The target is FliW, a flagellar assembly factor from Bacillaceae. The site is mostly loops, with acidic side chains beside hydrophobic patches.

Target sequence: MIIKTKYHGETQIQEDQTIVFKNGLPGFTGEKKFVILPLSEDSPFVVLQSVQSEELAFIVASPFVFFKDYGFDLDETTVELLEIESAEDVEVMAILTIEEPFEKSTANLMAPIVVNRRKMLAKQVILHDSSYLTKQPIGGEAC

Starting antibody Fv: VH: QVQLVQSGAEVKKPGASVKVSCKASGYNFILYRMHWVRQAPGQGLEWMGYINPYNGLTKYNEKFKGKATMTSDTSASTAYMELSSLRSDDTAVYYCARDPFISLLIDYWGQGTTVTVSS VL: DIVMTQSPSTLSASVGDRVTITCKASQSVYNGLAWYQQKPGKAPKLLISDASSLQSGVPSRFSGSGSGTEFTLTISSLQPDDFATYFCQQYYSGPLTFGQGTKLEIK

Predicted complex (target, then binder):
Amino acid sequence: MIIKTKYHGETQIQEDQTIVFKNGLPGFTGEKKFVILPLSEDSPFVVLQSVQSEELAFIVASPFVFFKDYGFDLDETTVELLEIESAEDVEVMAILTIEEPFEKSTANLMAPIVVNRRKMLAKQVILHDSSYLTKQPIGGEAC
Amino acid sequence: QVQLVQSGAEVKKPGASVKVSCKASGYNFILYRMHWVRQAPGQGLEWMGYINPYNGLTKYNEKFKGKATMTSDTSASTAYMELSSLRSDDTAVYYCARDPFISLLIDYWGQGTTVTVSS
Amino acid sequence: DIVMTQSPSTLSASVGDRVTITCKASQSVYNGLAWYQQKPGKAPKLLISDASSLQSGVPSRFSGSGSGTEFTLTISSLQPDDFATYFCQQYYSGPLTFGQGTKLEIK
């Protein structure tokens, strides 16, 4: 099917590329279907694009590429909702806020997106009891 | 203060090789691709390819496959570009330049390294 | 490869003039176009990204417009510091390609 996207114009996607957020995203509860699109070639950053809403897209990346000590436990409710059967099912993405200059960009480590890539199900999880920040700097030597 | 500081000018004979360095400072080296761009005397700019320093992957313009080899050393925040089997038409200024991975937009350039190939 | 064609190749103008440089892409690059300024013996400097977004520290007399296949760089009132060569570059898709350049000379 062809969808309108924020960064890629009209894009053809296959139905099996669609990731389902059964309960939607926090703040966007009517938005349940998303697709991952490349932001640029060979980039650790990708776009989580709403299938229905052209303007609703998030720049995301695996937090483990940049924050080697990052980690958290999944609660039983999330494991059940996402139909997770093994650790190999699990992928984690962090939503980024891109700033100008790029060095001031941040990652939301307090609210990761957990994806079961085998079942194509996802949830944004809130890590209420963690010390992780919603705006963790990803840039270099800049403050 | 983002800086991309390239190695000095080189004069080479045909058939030799040259390795140009580009040392980065003032930013997180693995968050940016490093491009190489050449400018022959009196000519425009020509994209040669890039290296992705966080995983070592490279992409080359087809014109430079087999001619250029791009590497990086993340512990030294340094990118390298080696030209092999130099010919006189390899005489040019070679620039390193970065992009922030969110697009292929080059936002900062090194000062350039002149490579002269003469018989 | 996406061919970028600039016009004119050389432009003579006086301080205070309004000048326009155009850049045409052989296929749509949407808004993935940058403008660079290059002075003799120096590396290119980014002026404009996304066809029209002025970079921090670039004087407001510079502006960019266009989308798709046709783009324009405008300098509203030339200053002595503006005499240089200007390049457009598409970054919509690889291989990255540059226009051939426009040399802006003092009249």
């Amino acid at each position: 099917m062809i969808i309108k996207t924020k960064y890629h114009g009209e894009t053809q996607i296959q139905e099996d590329q669609t990731i389902v957020f059964k309960n939607g995203l926090p703040g966007f509860t009517g938005e349940k279907k998303f697709v991952i699109l490349p932001l640029s070639e060979d980039s650790p950053f990708v776009v989580l694009q709403s299938v229905q809403s052209e303007e609703l897209a998030f720049i995301v990346a695996s937090p483990f590429v940049f924050f080697k000590d990052y980690g958290f436990d999944l609660d039983e409710t999330t494991v059940e909702l996402l139909e997770i059967e093994s650790a190999e099912d699990v992928e984690v993405m962090a939503i980024l806020t891109i700033e100008e200059p790029f060095e001031k960009s941040t990652a939301n480590l307090m609210a990761p997106i957990v994806v079961n890539r085998r079942k194509m199900l996802a949830k944004q999880v809130i890590l209420h009891d963690s010390s992780y920040l919603t705006k963790q700097p990803i840039g270099g030597e800049a403050c | 203060q983002v800086q991309l500081v390239q190695s000095g000018a080189e004069v080479k004979k045909p058939g030799a090789s040259v390795k140009v360095s580009c040392k980065a400072s003032g930013y997180n080296f693995i968050l940016y691709r490093m491009h190489w761009v050449r400018q022959a005397p009196g000519q425009g700019l020509e994209w040669m390819g890039y290296i992705n320093p966080y995983n070592g992957l490279t992409k080359y313009n087809e014109k430079f496959k087999g001619k250029a080899t791009m590497t990086s050393d993340t512990s030294a925040s340094t990118a390298y570009m080696e030209l092999s089997s130099l010919r006189s038409d390899d005489t040019a200024v070679y620039y390193c330049a970065r992009d922030p991975f969110i697009s292929l937009l080059i936002d900062y350039w090194g000062q350039g390294t002149t490579v002269t190939v003469s018989s | 490869d996406i061919v970028m064609t600039q016009s004119p190749s050389t432009l003579s103008a006086s301080v205070g003039d309004r000048v326009t440089i155009t850049c045409k892409a052989s296929q749509s690059v949407y808004n993935g176009l940058a403008w660079y300024q290059q002075k003799p013996g120096k590396a290119p400097k980014l002026l404009i990204s996304d066809a029209s977004s002025l970079q921090s520290g670039v004087p407001s007399r510079f502006s960019g417009s266009g989308s798709g296949t046709e783009f324009t760089l405008t300098i509203s009132s030339l200053q002595p510091d503006d005499f240089a060569t200007y390049f457009c570059q598409q970054y919509y898709s690889g291989p990255l390609t540059f226009g051939q350049g426009t040399k802006l000379e003092i009249k």

The prefixes H: and L: mark the antibody's heavy and light chains, each numbered sequentially; unprefixed residues belong to FliW. Every structure and effect on binding here is computed, not measured.

## Design 1: H:52 and H:102

Q: H:Asn52 hydrogen-bonds to the Asp42 backbone, while H:Ile102 contacts Leu39, Phe45, Ile98 and Phe102. What follows from mutating H:asparagine 52 to serine and H:isoleucine 102 to tryptophan?

A: The pair is predicted to be neutral and is not kept. Serine preserves the backbone bond, and tryptophan trades Phase-neighbouring Phe45 for Ile59, suggesting an even exchange.

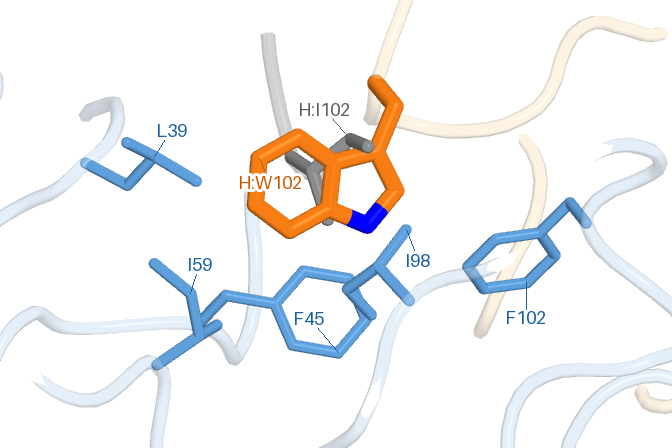
H:isoleucine 102 to tryptophan, with the old side chain gray, the new one orange, and target residues including Phe45 and Ile59 blue. Here and below, any dashes link polar atoms that lie close in one sampled model; the discussion ignores those that don't recur across predictions.

## Design 2: H:50

Q: H:Tyr50 hydrogen-bonds to Glu41 and Asp42. Would these acids favor mutating H:tyrosine 50 to arginine?

A: The design ranks lower, with no reliably placed complex. Complementary charge apparently cannot replace the fit of tyrosine's ring and hydroxyl.

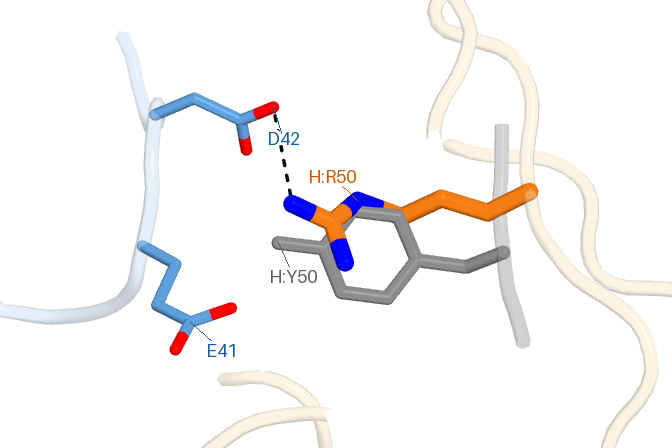
H:tyrosine 50 to arginine, beside Glu41 and Asp42.

## Design 3: H:32

Q: H:Tyr32 rests against Phe102 and hydrogen-bonds to Glu103. What about H:tyrosine 32 to tryptophan?

A: It ranks about level, so the starting design stays. Tryptophan touches both residues without the hydrogen bond; its broader ring may compensate.

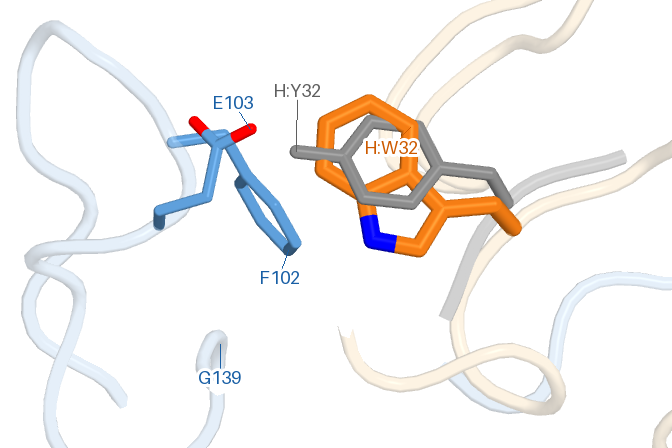
H:tyrosine 32 to tryptophan, with Phe102 and Glu103.

## Design 4: H:101

Q: H:Phe101 lies against Ser43, Pro44 and Phe45, and its backbone hydrogen-bonds to Ser40 and Ser43. How does H:phenylalanine 101 to proline fare?

A: It is predicted to diminish binding, and its placement is uncertain. Proline lacks both an aromatic ring and a backbone amide hydrogen, and either loss could matter.

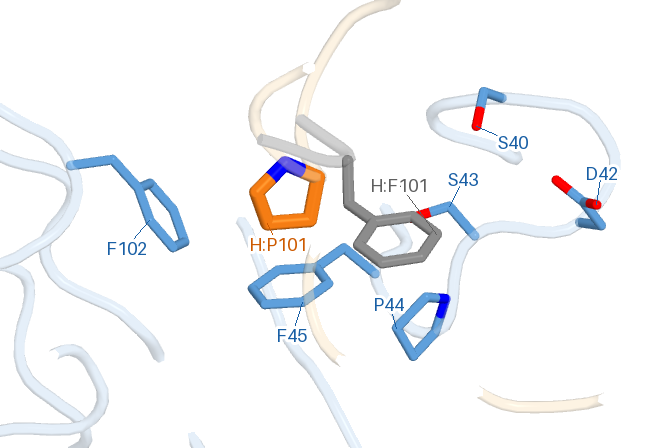
H:phenylalanine 101 to proline, near Ser43, Pro44 and Phe45.

## Design 5: H:57 and H:100

Q: H:Leu57 has no consistent partner, while H:Pro100 touches Phe102. What if we mutate H:leucine 57 to tyrosine and H:proline 100 to methionine?

A: The combination is predicted to be deleterious. No dependable structure emerges; losing proline might loosen its loop, but either mutation could be responsible.

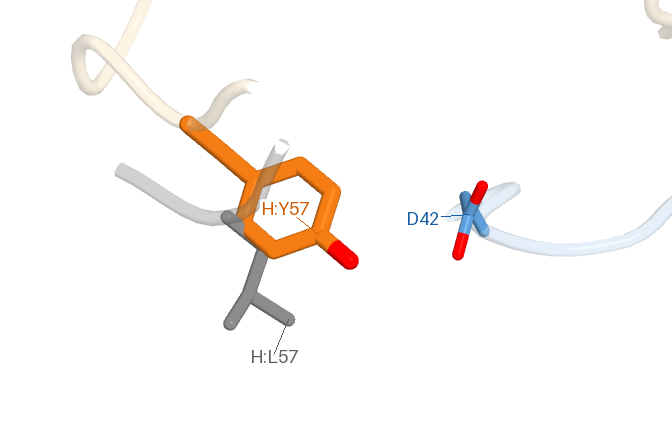
H:leucine 57 to tyrosine, with Asp42.

## Design 6: H:31

Q: H:Leu31 sits against Phe66, Phe102 and Ile138. What comes of shortening H:leucine 31 to alanine?

A: This is predicted to boost binding and becomes the best design so far. Alanine only grazes those residues, but H:Asn28 gains a backbone hydrogen bond with Gly139 and H:Leu57 reaches Asp42, while H:Phe101 loses its bond to Ser40. The smaller side chain may let the loops settle differently.

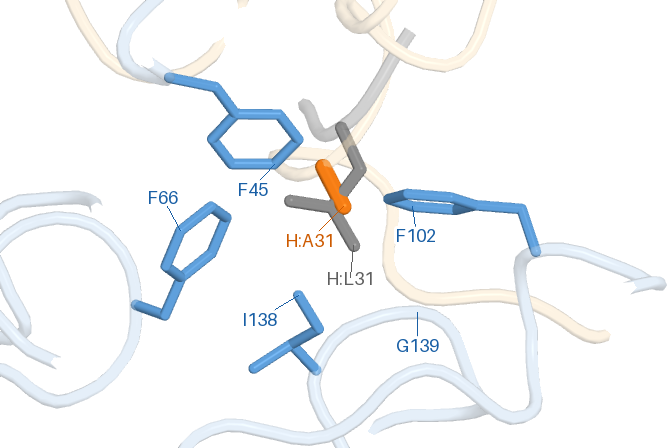
H:leucine 31 to alanine, among Phe66, Phe102 and Ile138.

## Design 7: H:102

Q: H:Ile102 occupies the hydrophobic patch of Leu39, Phe45, Ile98 and Phe102. Does mutating H:isoleucine 102 to leucine matter?

A: The design ranks far lower, with no trustworthy contacts to explain why. The isomers branch differently, which may matter in this background.

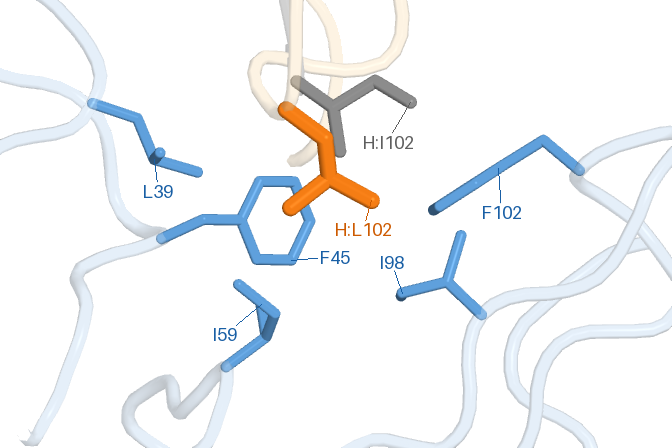
H:isoleucine 102 to leucine, among Leu39, Phe45, Ile98 and Phe102.

## Design 8: H:28

Q: H:Asn28 now hydrogen-bonds along the backbone from Ile138 to Gly140. What does H:asparagine 28 to tyrosine do?

A: It is predicted to diminish binding sharply, leaving the arrangement unresolved. A bulky ring probably cannot follow the target's backbone as a small amide does.

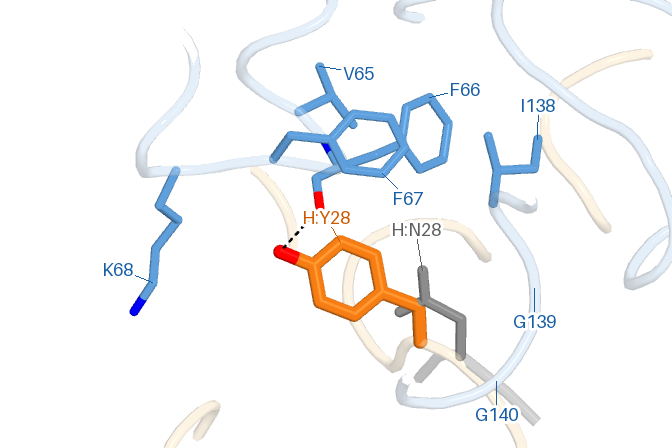
H:asparagine 28 to tyrosine, near Phe66, Ile138, Gly139 and Gly140.

## Design 9: H:33 and H:102

Q: H:Arg33 hydrogen-bonds to Ser40 and the Glu41 backbone; H:Ile102 meets the hydrophobic patch. How about H:arginine 33 to histidine with H:isoleucine 102 to tryptophan?

A: The pair ranks far lower and cannot be positioned reliably. Tryptophan is tolerated in design 1, so suspicion falls on losing arginine, although the backgrounds differ.

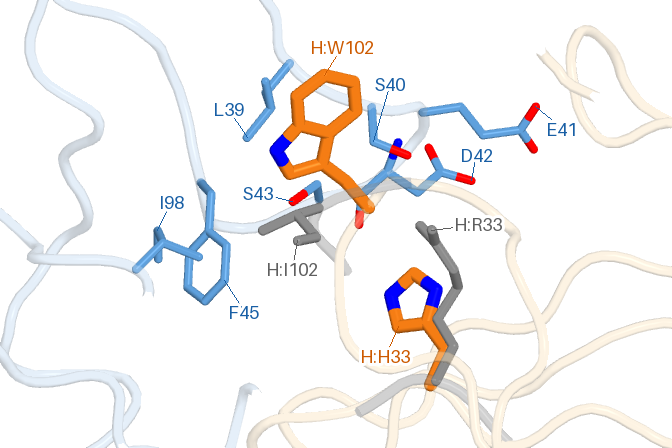
H:arginine 33 to histidine and H:isoleucine 102 to tryptophan, overlaid on the earlier pose near Ser40, Glu41 and Phe45.

## Design 10: H:59

Q: H:Lys59 forms a salt bridge with Glu41. What happens on mutating H:lysine 59 to glycine?

A: The mutation is predicted to be strongly deleterious. The geometry is uncertain, but glycine cannot pair with the acid and may also slacken the backbone.

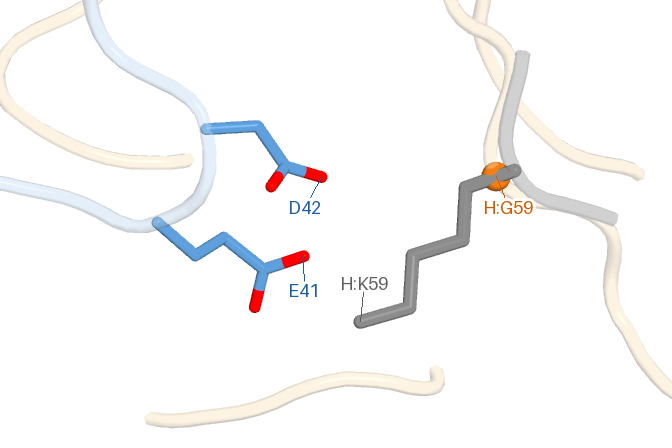
H:lysine 59 to glycine, overlaid on the earlier pose beside Glu41 and Asp42.

## Design 11: H:31 and H:33

Q: H:Ala31 brushes Phe66, Phe102, Ile138 and Gly139, while H:Arg33 bonds to Ser40 and Glu41. What of H:alanine 31 to leucine with H:arginine 33 to serine?

A: Together they rank far lower, without a credible pose. Leucine undoes an earlier gain, and serine is probably too short for arginine's bonds; both may contribute.

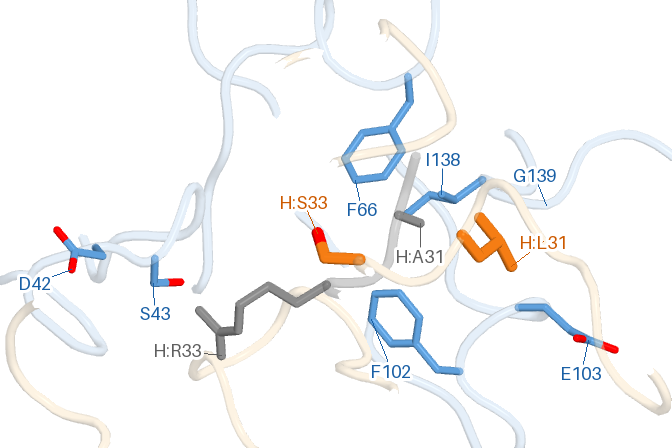
H:alanine 31 to leucine and H:arginine 33 to serine, with Asp42, Phe66 and Phe102.

## Design 12: H:32

Q: H:Tyr32 currently leans on Phe102. How does H:tyrosine 32 to leucine compare?

A: Predicted binding is greatly diminished, and the new contacts are unclear. Given tryptophan's neutral result, this position seems to need an aromatic ring beyond simple hydrophobicity.

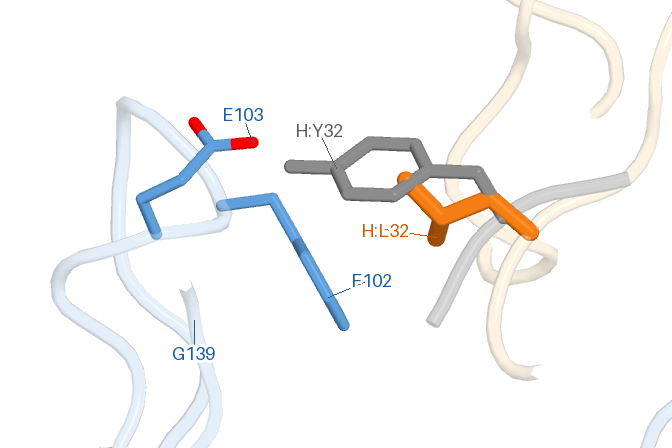
H:tyrosine 32 to leucine, with Phe102, Glu103 and Gly139.

## Design 13: L:55

Q: L:Gln55 makes no lasting contact with FliW. What follows from L:glutamine 55 to arginine?

A: It is predicted to be beneficial and joins H:Ala31 in the best design so far. The long, positive side chain forms a salt bridge with Glu100, plausibly the source of the gain. Hydrogen bonds also appear from L:Ser56 to Glu100 and from H:Tyr32 to the Gly139 backbone.

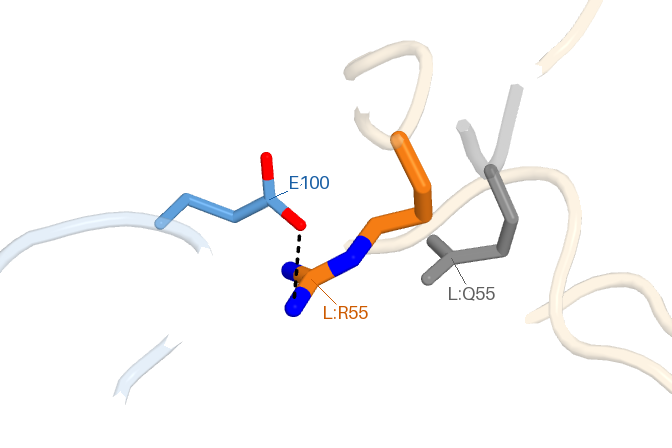
L:glutamine 55 to arginine, with Glu100.

## Design 14: H:33

Q: H:Arg33 still bonds to Ser40 and the Glu41 backbone. What does H:arginine 33 to serine do alone?

A: It ranks far lower, yielding no convincing complex. This isolates the position and suggests that arginine's reach and hydrogen-bond donors matter, consistent with designs 9 and 11.

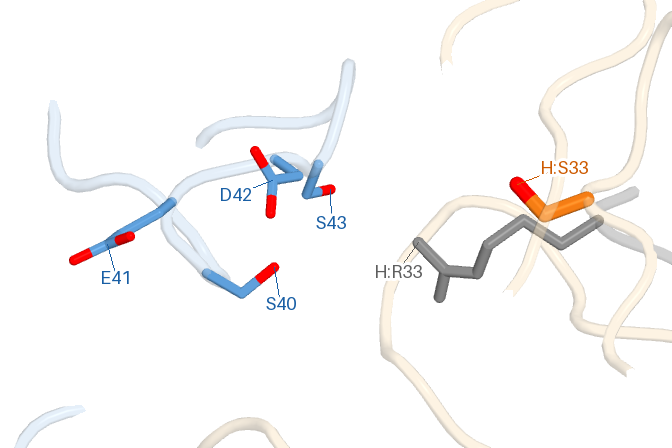
H:arginine 33 to serine, near Ser40, Glu41 and Asp42.

## Design 15: H:32 and H:57

Q: H:Tyr32 touches Phe102 and bonds to Gly139, while H:Leu57 touches Asp42. What about H:tyrosine 32 to phenylalanine with H:leucine 57 to tryptophan?

A: The design ranks lower. Phenylalanine retains Phe102 but loses Gly139. Tryptophan contacts Asp42, whose side-chain hydrogen bonding shifts from H:Tyr50 to H:Asn52 and H:Asn55. Either the missing hydroxyl or this rearrangement could be the cost.

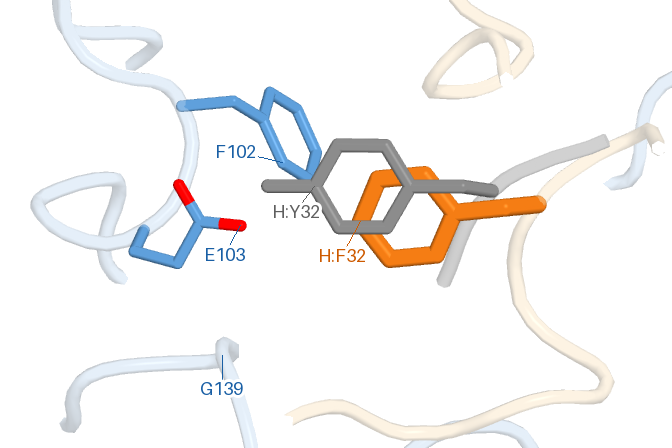
H:tyrosine 32 to phenylalanine, with Phe102 and Gly139.

## Design 16: H:57 and H:102

Q: H:Leu57 lies against Asp42, and H:Ile102 against the hydrophobic patch. How does H:leucine 57 to lysine fare with H:isoleucine 102 to leucine?

A: The pair is predicted to boost binding greatly, and both are kept. Lysine adds a salt bridge with Asp42, while leucine retains isoleucine's partners. Since leucine alone ranks far lower in design 7, the bridge is the likelier cause, but lysine is never tested alone and the background now includes L:Arg55.

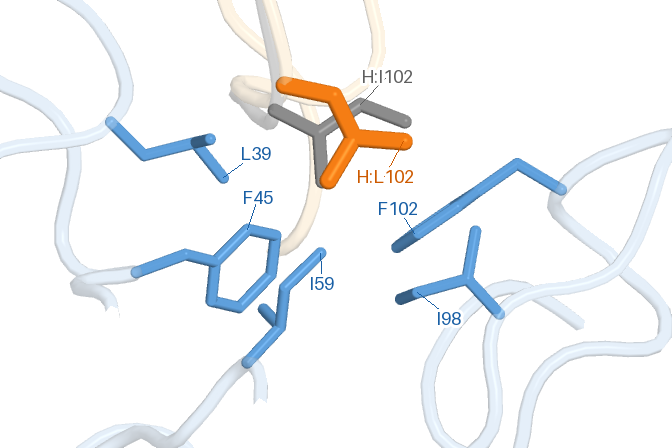
H:isoleucine 102 to leucine, with Leu39, Phe45, Ile98 and Phe102.

## Design 17: H:98

Q: H:Arg98 forms a salt bridge with Glu103. What is the effect of H:arginine 98 to glutamine?

A: It is predicted to be strongly deleterious. Glutamine finds no stable partner, and L:Arg55 loses its packing against Glu100. Positive charge probably helps anchor this acidic stretch.

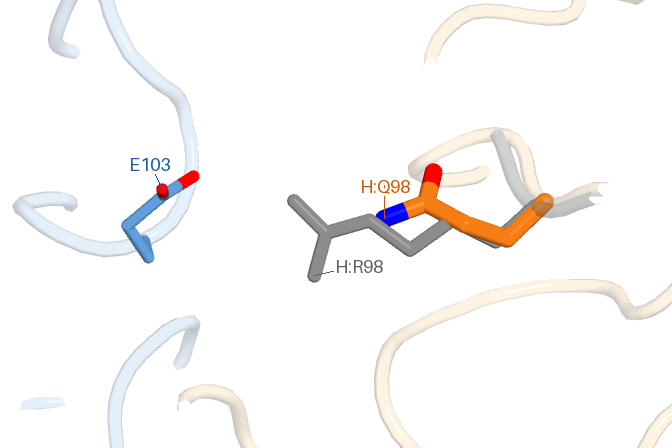
H:arginine 98 to glutamine, with Glu103.

## The overall best

Design 16 ranks highest, far above the start, and carries H:Ala31, H:Lys57, H:Leu102 and L:Arg55.

Final sequence: VH: QVQLVQSGAEVKKPGASVKVSCKASGYNFIAYRMHWVRQAPGQGLEWMGYINPYNGKTKYNEKFKGKATMTSDTSASTAYMELSSLRSDDTAVYYCARDPFLSLLIDYWGQGTTVTVSS VL: DIVMTQSPSTLSASVGDRVTITCKASQSVYNGLAWYQQKPGKAPKLLISDASSLRSGVPSRFSGSGSGTEFTLTISSLQPDDFATYFCQQYYSGPLTFGQGTKLEIK

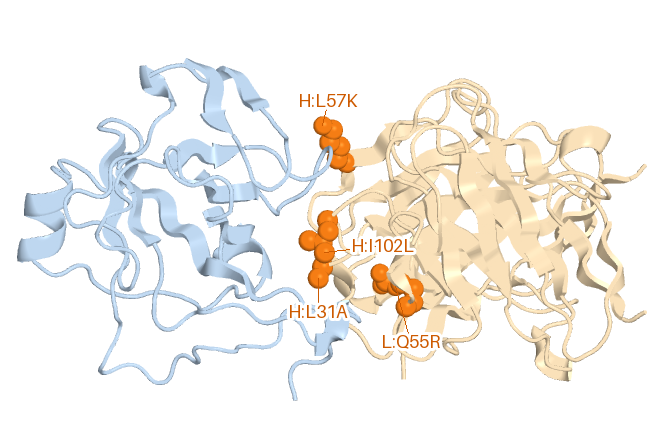
The final complex, with FliW pale blue, the antibody pale orange, and side chains that differ from the start as orange spheres.

## What FliW wants from a binder

The predictions favor long, positive side chains facing the target's acids: H:Lys59 at Glu41, H:Lys57 at Asp42, L:Arg55 at Glu100 and H:Arg98 at Glu103. Charge alone seems insufficient, since tyrosine outranks arginine at H:50. They also favor keeping the hydrogen bonds of H:Arg33 and H:Asn28.

Against the hydrophobic surfaces, they favor a small residue at H:31, tyrosine or tryptophan at H:32, phenylalanine at H:101, and a hydrophobic side chain at H:102, whose best shape appears to depend on the rest of the design. They argue against bulk at H:28, leucine at H:32, proline at H:101, and removing the basic side chains at H:33, H:59 or H:98.